The starting design is a 67-residue minibinder that lays two helices across the strands and loops of a NUDIX domain-containing protein. Every structure and binding outcome described here is a computed prediction, not a measurement.

Target sequence: MSAELNVIGGHLYLERDGMVLLGQRHPDSAYAGGQWHLLAGHVEREPARTCVAREAMEEAKLVVAEEDLALVHTVHLLDHEDAVPRVQLFFRPRRWEGEPRVLEPDKCLRWAWWPVDRLPEPTVPYTRAAIEGIRAGRLYTEIGWERRK

Starting binder sequence: GEDDEDGEDDEEEDKRKELILYIQAAIDTAEMIVEFTEEGDPKNIKTIAVLIKQLVKLLEEIKALLQ

Modelled complex:
């Protein structure tokens, strides 16, 4: 039995006054085109908080210090039997600066604020699950693993 | 033969797909404004204001796409 490699994703859970910031994926995106998601990126050879701070600036011109990021949820995701499993980490900043702008228009159509209890349709399923978990005070969610057993 | 259906027709179809997504987001935003307004809770005033600003921005983006 050998260890399974996982891809790690870093997500920014930015909430203000009961509203969460989501981006709408470009319709031509190979994954979940047209769906709403949190600002996110793949963690490279770097700490996960570094990834999230970097992606916030690159994708939305938002300034977030790494030390202001707190882990608020984790989703262990398997999209289908043959997919590379993913560990999706969700961080909430205690503060940030700026207003979101679309800096990668080929990937993201817009940023918009939605009530956390009334997310738009469609929202990427694991993103919806994470937001629901955060609101419920849960730390961890598994998606897609029931079929392997 | 002449092949003049590519390029421009595909670009117009891509713009229509984007426009549909913008319009749907605007509709969703407007429906949420109505929902929070009908609840009548004074705590919703900030949420409604954010949604109205969002609706205006979406409408401006729709207008830009039609230019």

On binder helix 1, Leu21 rests against target Pro27 and Leu109, Asp28 and Met32 cover target Trp114, and Phe36 meets target Pro115 and Arg118. Binder Glu35 and Glu39 form salt bridges with that arginine. On helix 2, Thr47, Val50 and Leu51 gather around target Met19, Gln54 hydrogen-bonds to the backbone of target Trp113, and Leu58 and Glu61 engage target Arg110. This is our first working design, and only a variant that outranks it takes its place.

As a result of D28L, L51R and E61D, predicted affinity decreases sharply. No reliable pose emerges, so we can reason only from the old contacts. Arginine brings a charge to the nonpolar contact with target Met19, the shorter aspartate may miss target Arg110, and leucine changes what faces target Trp114. Any of these could contribute.

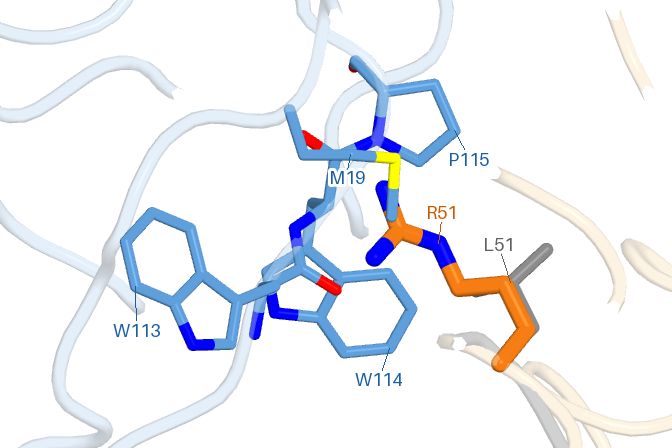
L51R is laid onto the earlier pose near target Met19 and Pro115, with the old side chain gray, the new one orange and target residues blue. The close-ups each come from a single predicted structure, whose polar contacts are dashed; the description keeps to bonds found in a majority of the models.

With K17R, A25Q and T47I, the binder likely ranks below the working design, and its placement is uncertain. Binder Lys17 has no steady partner to lose, while Thr47 sits on target Met19. Binder Ala25 only grazes target Gln24, Trp36, Arg110 and Trp114, and glutamine may be too large for that space.

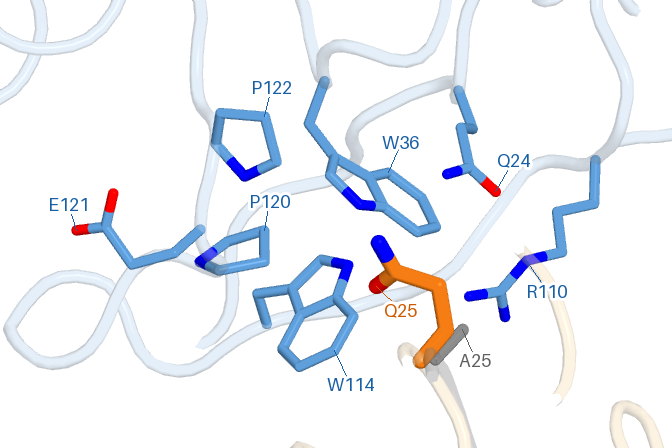
A25Q is shown with target Gln24, Trp36, Arg110 and Trp114.

If I had to sum up the prediction for D28Q and Q54Y in a word, it'd be worse, and by a wide margin. The binder finds no dependable pose. Tyrosine probably cannot reproduce the hydrogen bond from binder Gln54 to the target Trp113 backbone, though this design does not separate the two substitutions.

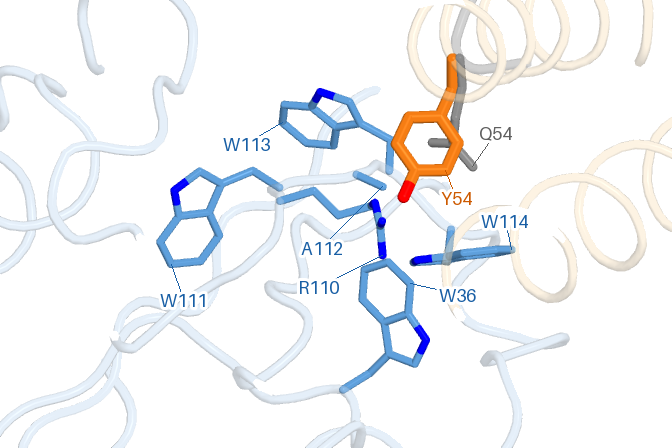
Q54Y is laid onto the earlier pose beside target Ala112 and Trp113.

V50I with K57E leaves the predicted hold on the target as it was. Isoleucine lies against target Met19 just as valine does, and neither residue at position 57 finds a steady partner. Binder Lys46 gains a salt bridge with target Asp17 without evident benefit, so we keep the starting design.

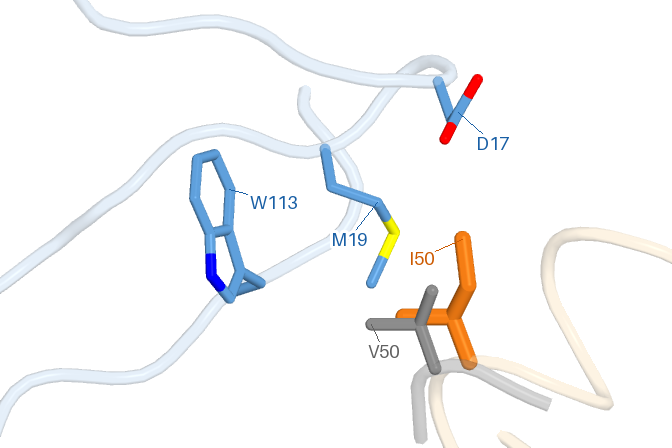
V50I is shown with target Asp17, Met19 and Trp113.

From what the model says, combining Y22W, M32V and T47W likely enhances binding. Where threonine touches only target Met19, binder Trp47 also spreads over target Arg16, Asp17 and Trp113. Binder Trp22 keeps target Arg110, and Val32 keeps target Trp114 and Pro115 but gives up Arg118. The broad ring at 47 may compensate for binder Val50 and Leu51 leaving target Met19. All three substitutions enter the working design.

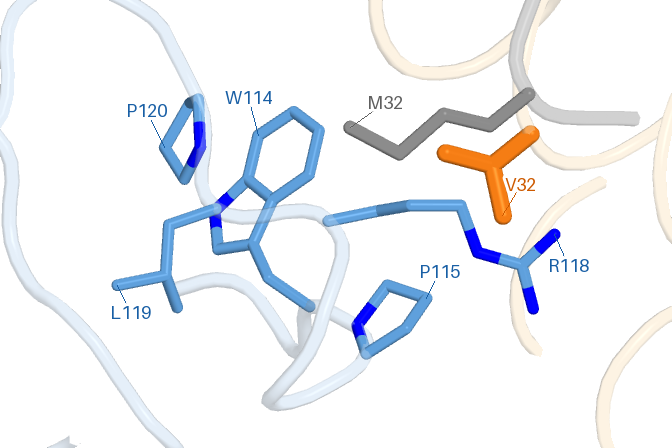
M32V is shown with target Trp114, Pro115 and Arg118.

With W22Y installed, the design is expected to prove a far superior binder. The restored tyrosine touches target Leu109 as well as Arg110, suggesting that the smaller ring fits this strand better. Elsewhere, binder Leu51 returns to target Met19, Trp47 hydrogen-bonds to target Asp17, and Glu31 replaces Glu39 opposite target Arg118. We carry the reversion forward. Notice that a favorable combination can conceal an unfavorable member.

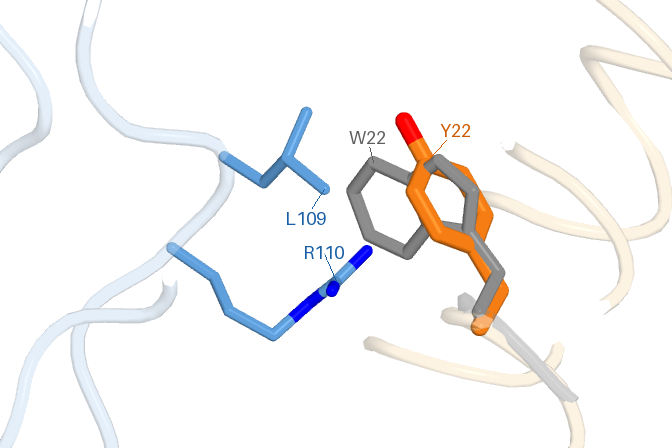
W22Y is shown with target Leu109 and Arg110.

As a result of W47P and Q54N, computed affinity falls steeply, and no pose can be trusted. Proline removes the broad contact around target Met19 and, lacking a backbone NH, tends to disrupt helices. Asparagine keeps the amide of glutamine but is one carbon shorter, perhaps too short to reach the target Trp113 backbone.

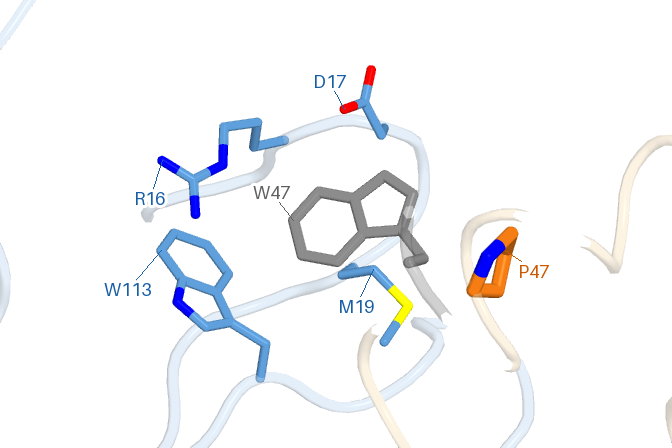
W47P is shown with target Arg16, Asp17, Met19 and Trp113.

With V32I alone, the binder likely ranks below the working design. Both side chains are branched and nonpolar, and both rest on target Trp114 and Pro115. The contacts do not explain the difference.

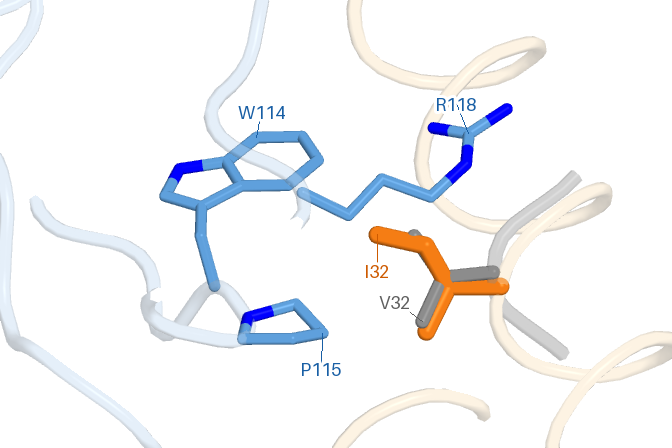
V32I is shown with target Trp114, Pro115 and Arg118.

In a word, the forecast for A25Y, D28K and Q54A is worse, and greatly so. The complex has no well-defined arrangement. Tyrosine may crowd target Gln24, Trp36 and Trp114, lysine reverses the charge beside that last ring, and alanine has no side-chain group to bond with the target Trp113 backbone.

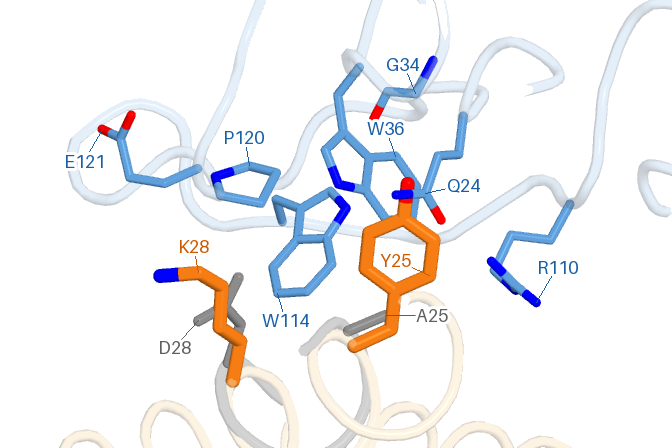
A25Y and D28K are laid onto the earlier pose near target Gln24, Trp36, Trp114 and Glu121.

Together, D14T, V32I, W47K and K57E leave the modelled hold tighter. Binder Asp14 sits near the like charge of target Asp28, whereas Thr14 hydrogen-bonds to it and binder Lys17 adds a salt bridge. Binder Ile32 now reaches target Arg118, Glu57 pairs with target Arg110, and Lys47 makes a narrower contact than tryptophan, on target Gly18 and Met19. Relief of repulsion is a plausible explanation, but no substitution is isolated. All four carry forward, including the isoleucine that ranks lower by itself.

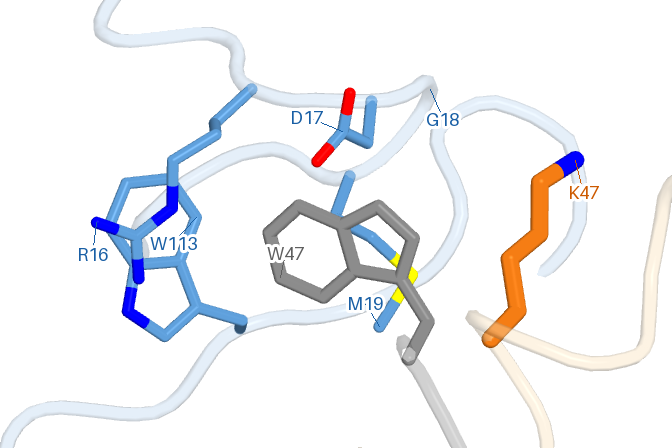
W47K is shown with target Asp17, Gly18, Met19 and Trp113.

From what the model says, the set D28A, I32Y and Q54W likely diminishes binding severely, leaving no credible pose. In the working design, binder Asp28 and Gln54 hydrogen-bond to the target backbone at Glu121 and Trp113, respectively. Both bonds are probably lost, and tyrosine may be too bulky where isoleucine meets target Trp114 and Pro115.

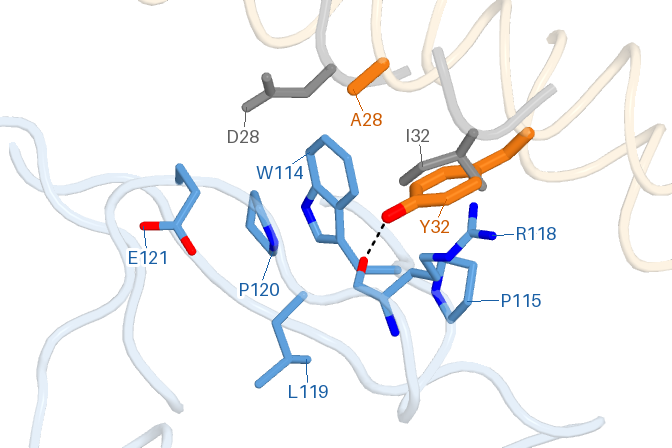
I32Y and D28A are shown with target Trp114, Pro115, Arg118 and Glu121.

With L21Y and F36Y installed, the design is predicted to be an inferior binder. Both positions keep their partners, while binder Tyr21 adds target Gln24 and Tyr36 hydrogen-bonds to target Asp117. The contacts alone do not account for the decline. One possibility is that drawing hydroxyl groups out of water costs more than the new interactions repay.

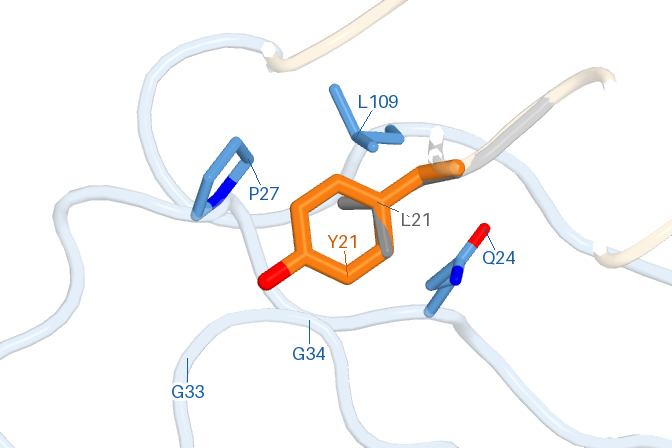
L21Y is shown with target Gln24, Pro27, Gly34 and Leu109.

As a result of L21Y, T29Y, V50W and L58V, expected affinity drops a long way. Binder Tyr21 again adds target Gln24, and Trp50 extends from target Met19 to Trp113. Binder Tyr29 leans on target Trp114, which threonine only skims, and bonds to the target Trp113 backbone, while binder Gln54 loses its own bond there. The shorter Val58 scarcely reaches target Arg110. The added rings may be displacing better-fitting contacts.

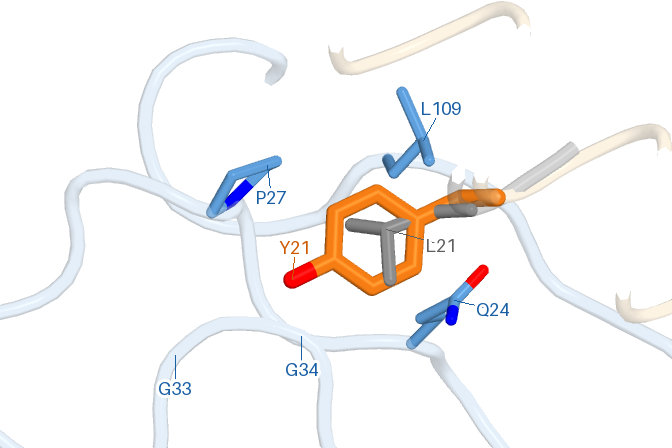
L21Y appears among target Gln24, Pro27, Gly33, Gly34 and Leu109.

With K17M, L21A and V50Y, the binder likely ranks far below the working design. Methionine stays on target Pro27 but cannot keep lysine's salt bridge to target Asp28. Alanine gives up most of leucine's packing against target Pro27, Gly34 and Leu109. Binder Tyr50 adds target Trp113 to its Met19 contact, apparently too little to offset the losses along helix 1.

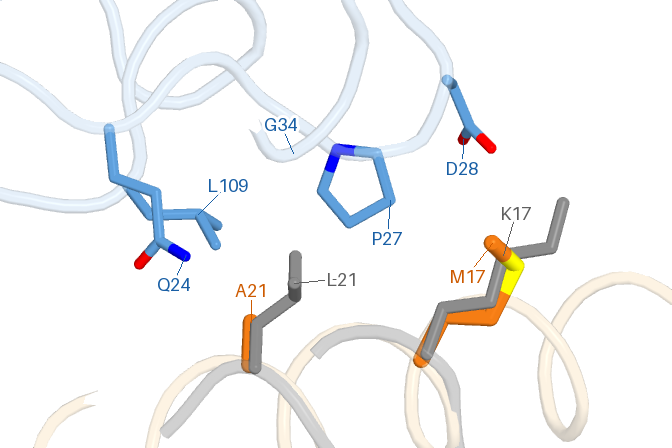
L21A and K17M are shown with target Pro27, Asp28, Gly34 and Leu109.

My short summary of the prediction for L21Y, E35D, F36L and E61T is much worse. Tyrosine again adds target Gln24, while the other three side chains shrink. Binder Asp35 loses the salt bridge to target Arg118, Leu36 hardly reaches target Pro115 and Arg118, and Thr61 lets go of target Arg110. E35D suggests that the same charge is of little use without the same reach.

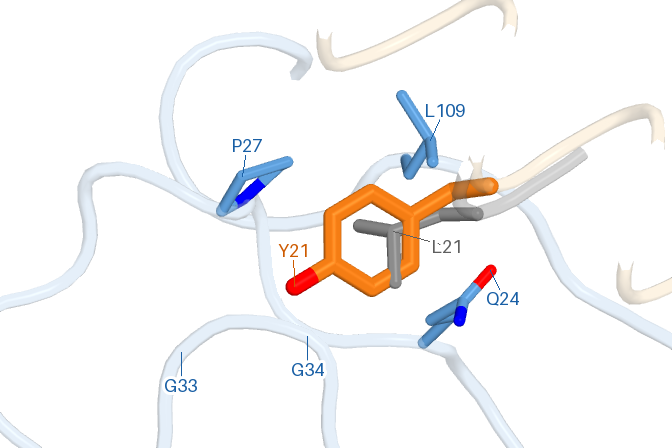
L21Y is drawn beside target Gln24, Pro27 and Leu109.

E18K with D28Q leaves the computed hold on the target tighter. Binder Lys18 trades a hydrogen bond to target His26 for packing against it, and stays on target Pro27 and Leu109. Binder Gln28 keeps target Trp114 and the bond to the Glu121 backbone, and adds packing on target Pro120 and Glu121. A longer, neutral side chain may suit this acidic neighbor. Both substitutions join the working design, which casts more suspicion on Q54Y in the earlier pairing with D28Q.

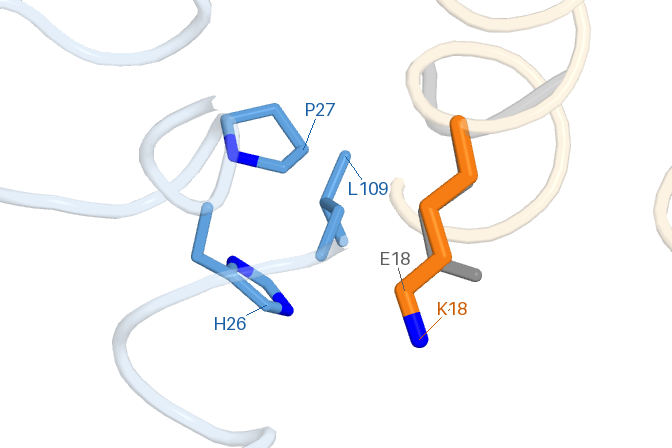
E18K is shown with target His26, Pro27 and Leu109.

According to the model, the set K17H, K47L and L51V likely weakens binding greatly. The binder adopts a different pose. Its residue 17 leaves target Pro27 and Asp28 for the backbone of target Asp17, and its residue 47 moves from target Gly18 and Met19 to Gly34. Binder Val51 has no steady partner, where leucine meets target Met19 and Pro115. Weakening anchors on both helices may permit the shift.

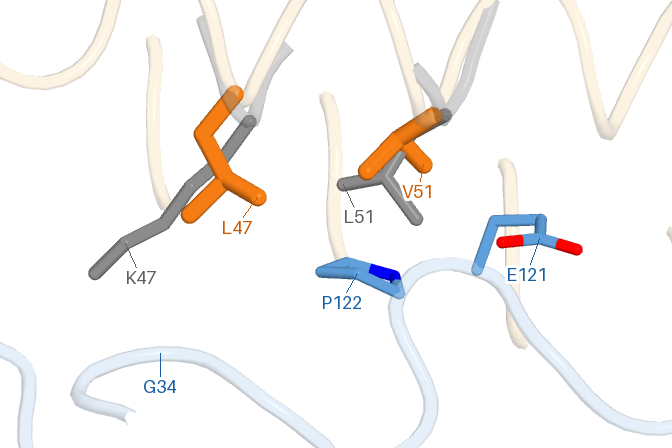
K47L and L51V are shown with the old binder laid onto the new pose, near target Gly34, Glu121 and Pro122.

With L58A installed, the design is expected to prove an equivalent binder. Alanine loses leucine's contact with target Arg110, and binder Tyr22 slips off target Leu109, so these contacts seem dispensable in this setting. The working design keeps Leu58.

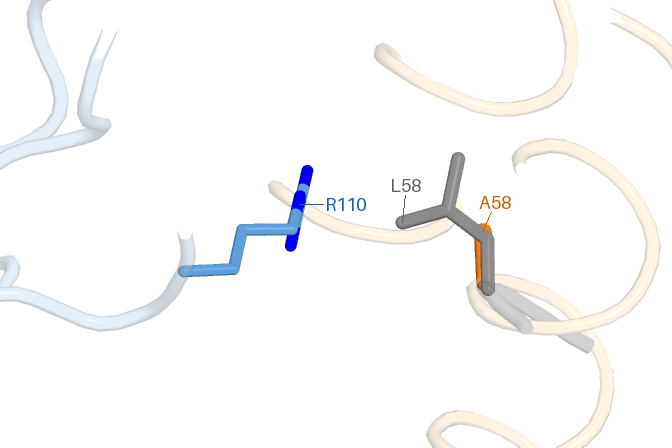
L58A is shown with target Arg110.

The best design overall is the one completed by E18K and D28Q, and its predicted binding ranks far above that of the start. It differs from the starting design by D14T, E18K, D28Q, M32I, T47K and K57E.

Final binder sequence: GEDDEDGEDDEEETKRKKLILYIQAAIQTAEIIVEFTEEGDPKNIKKIAVLIKQLVELLEEIKALLQ

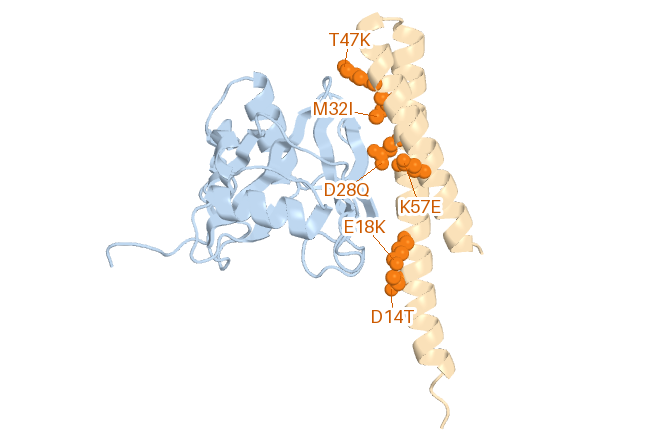
The whole final complex shows the target in pale blue and the binder in pale orange, with side chains that differ from the start as orange spheres.

What does this target want from a binder? Along the target loop from His26 to Asp28, the predictions favor a neutral hydrogen-bonding residue at binder position 14, lysines at 17 and 18, and leucine at 21, with tyrosine rather than tryptophan at 22 beside target Leu109. Around target Trp114, Pro115 and Arg118, they favor glutamine at binder position 28, an aliphatic residue at 32, phenylalanine at 36 and a long acidic side chain at 35. On helix 2, they favor Leu51 against target Met19 and Gln54 bonded to the target Trp113 backbone. Binder positions 47, 50, 57 and 58 allow some variation.

The predictions disfavor proline within helix 2, larger residues at 25, tyrosine or alanine at 21, replacement of Gln54, and shorter side chains facing target Arg118 from 35 and 36. Most of these preferences come from grouped substitutions and are therefore tentative. Taken together, they favor side chains matched in length and charge to their target neighbors over bulk that merely adds contact.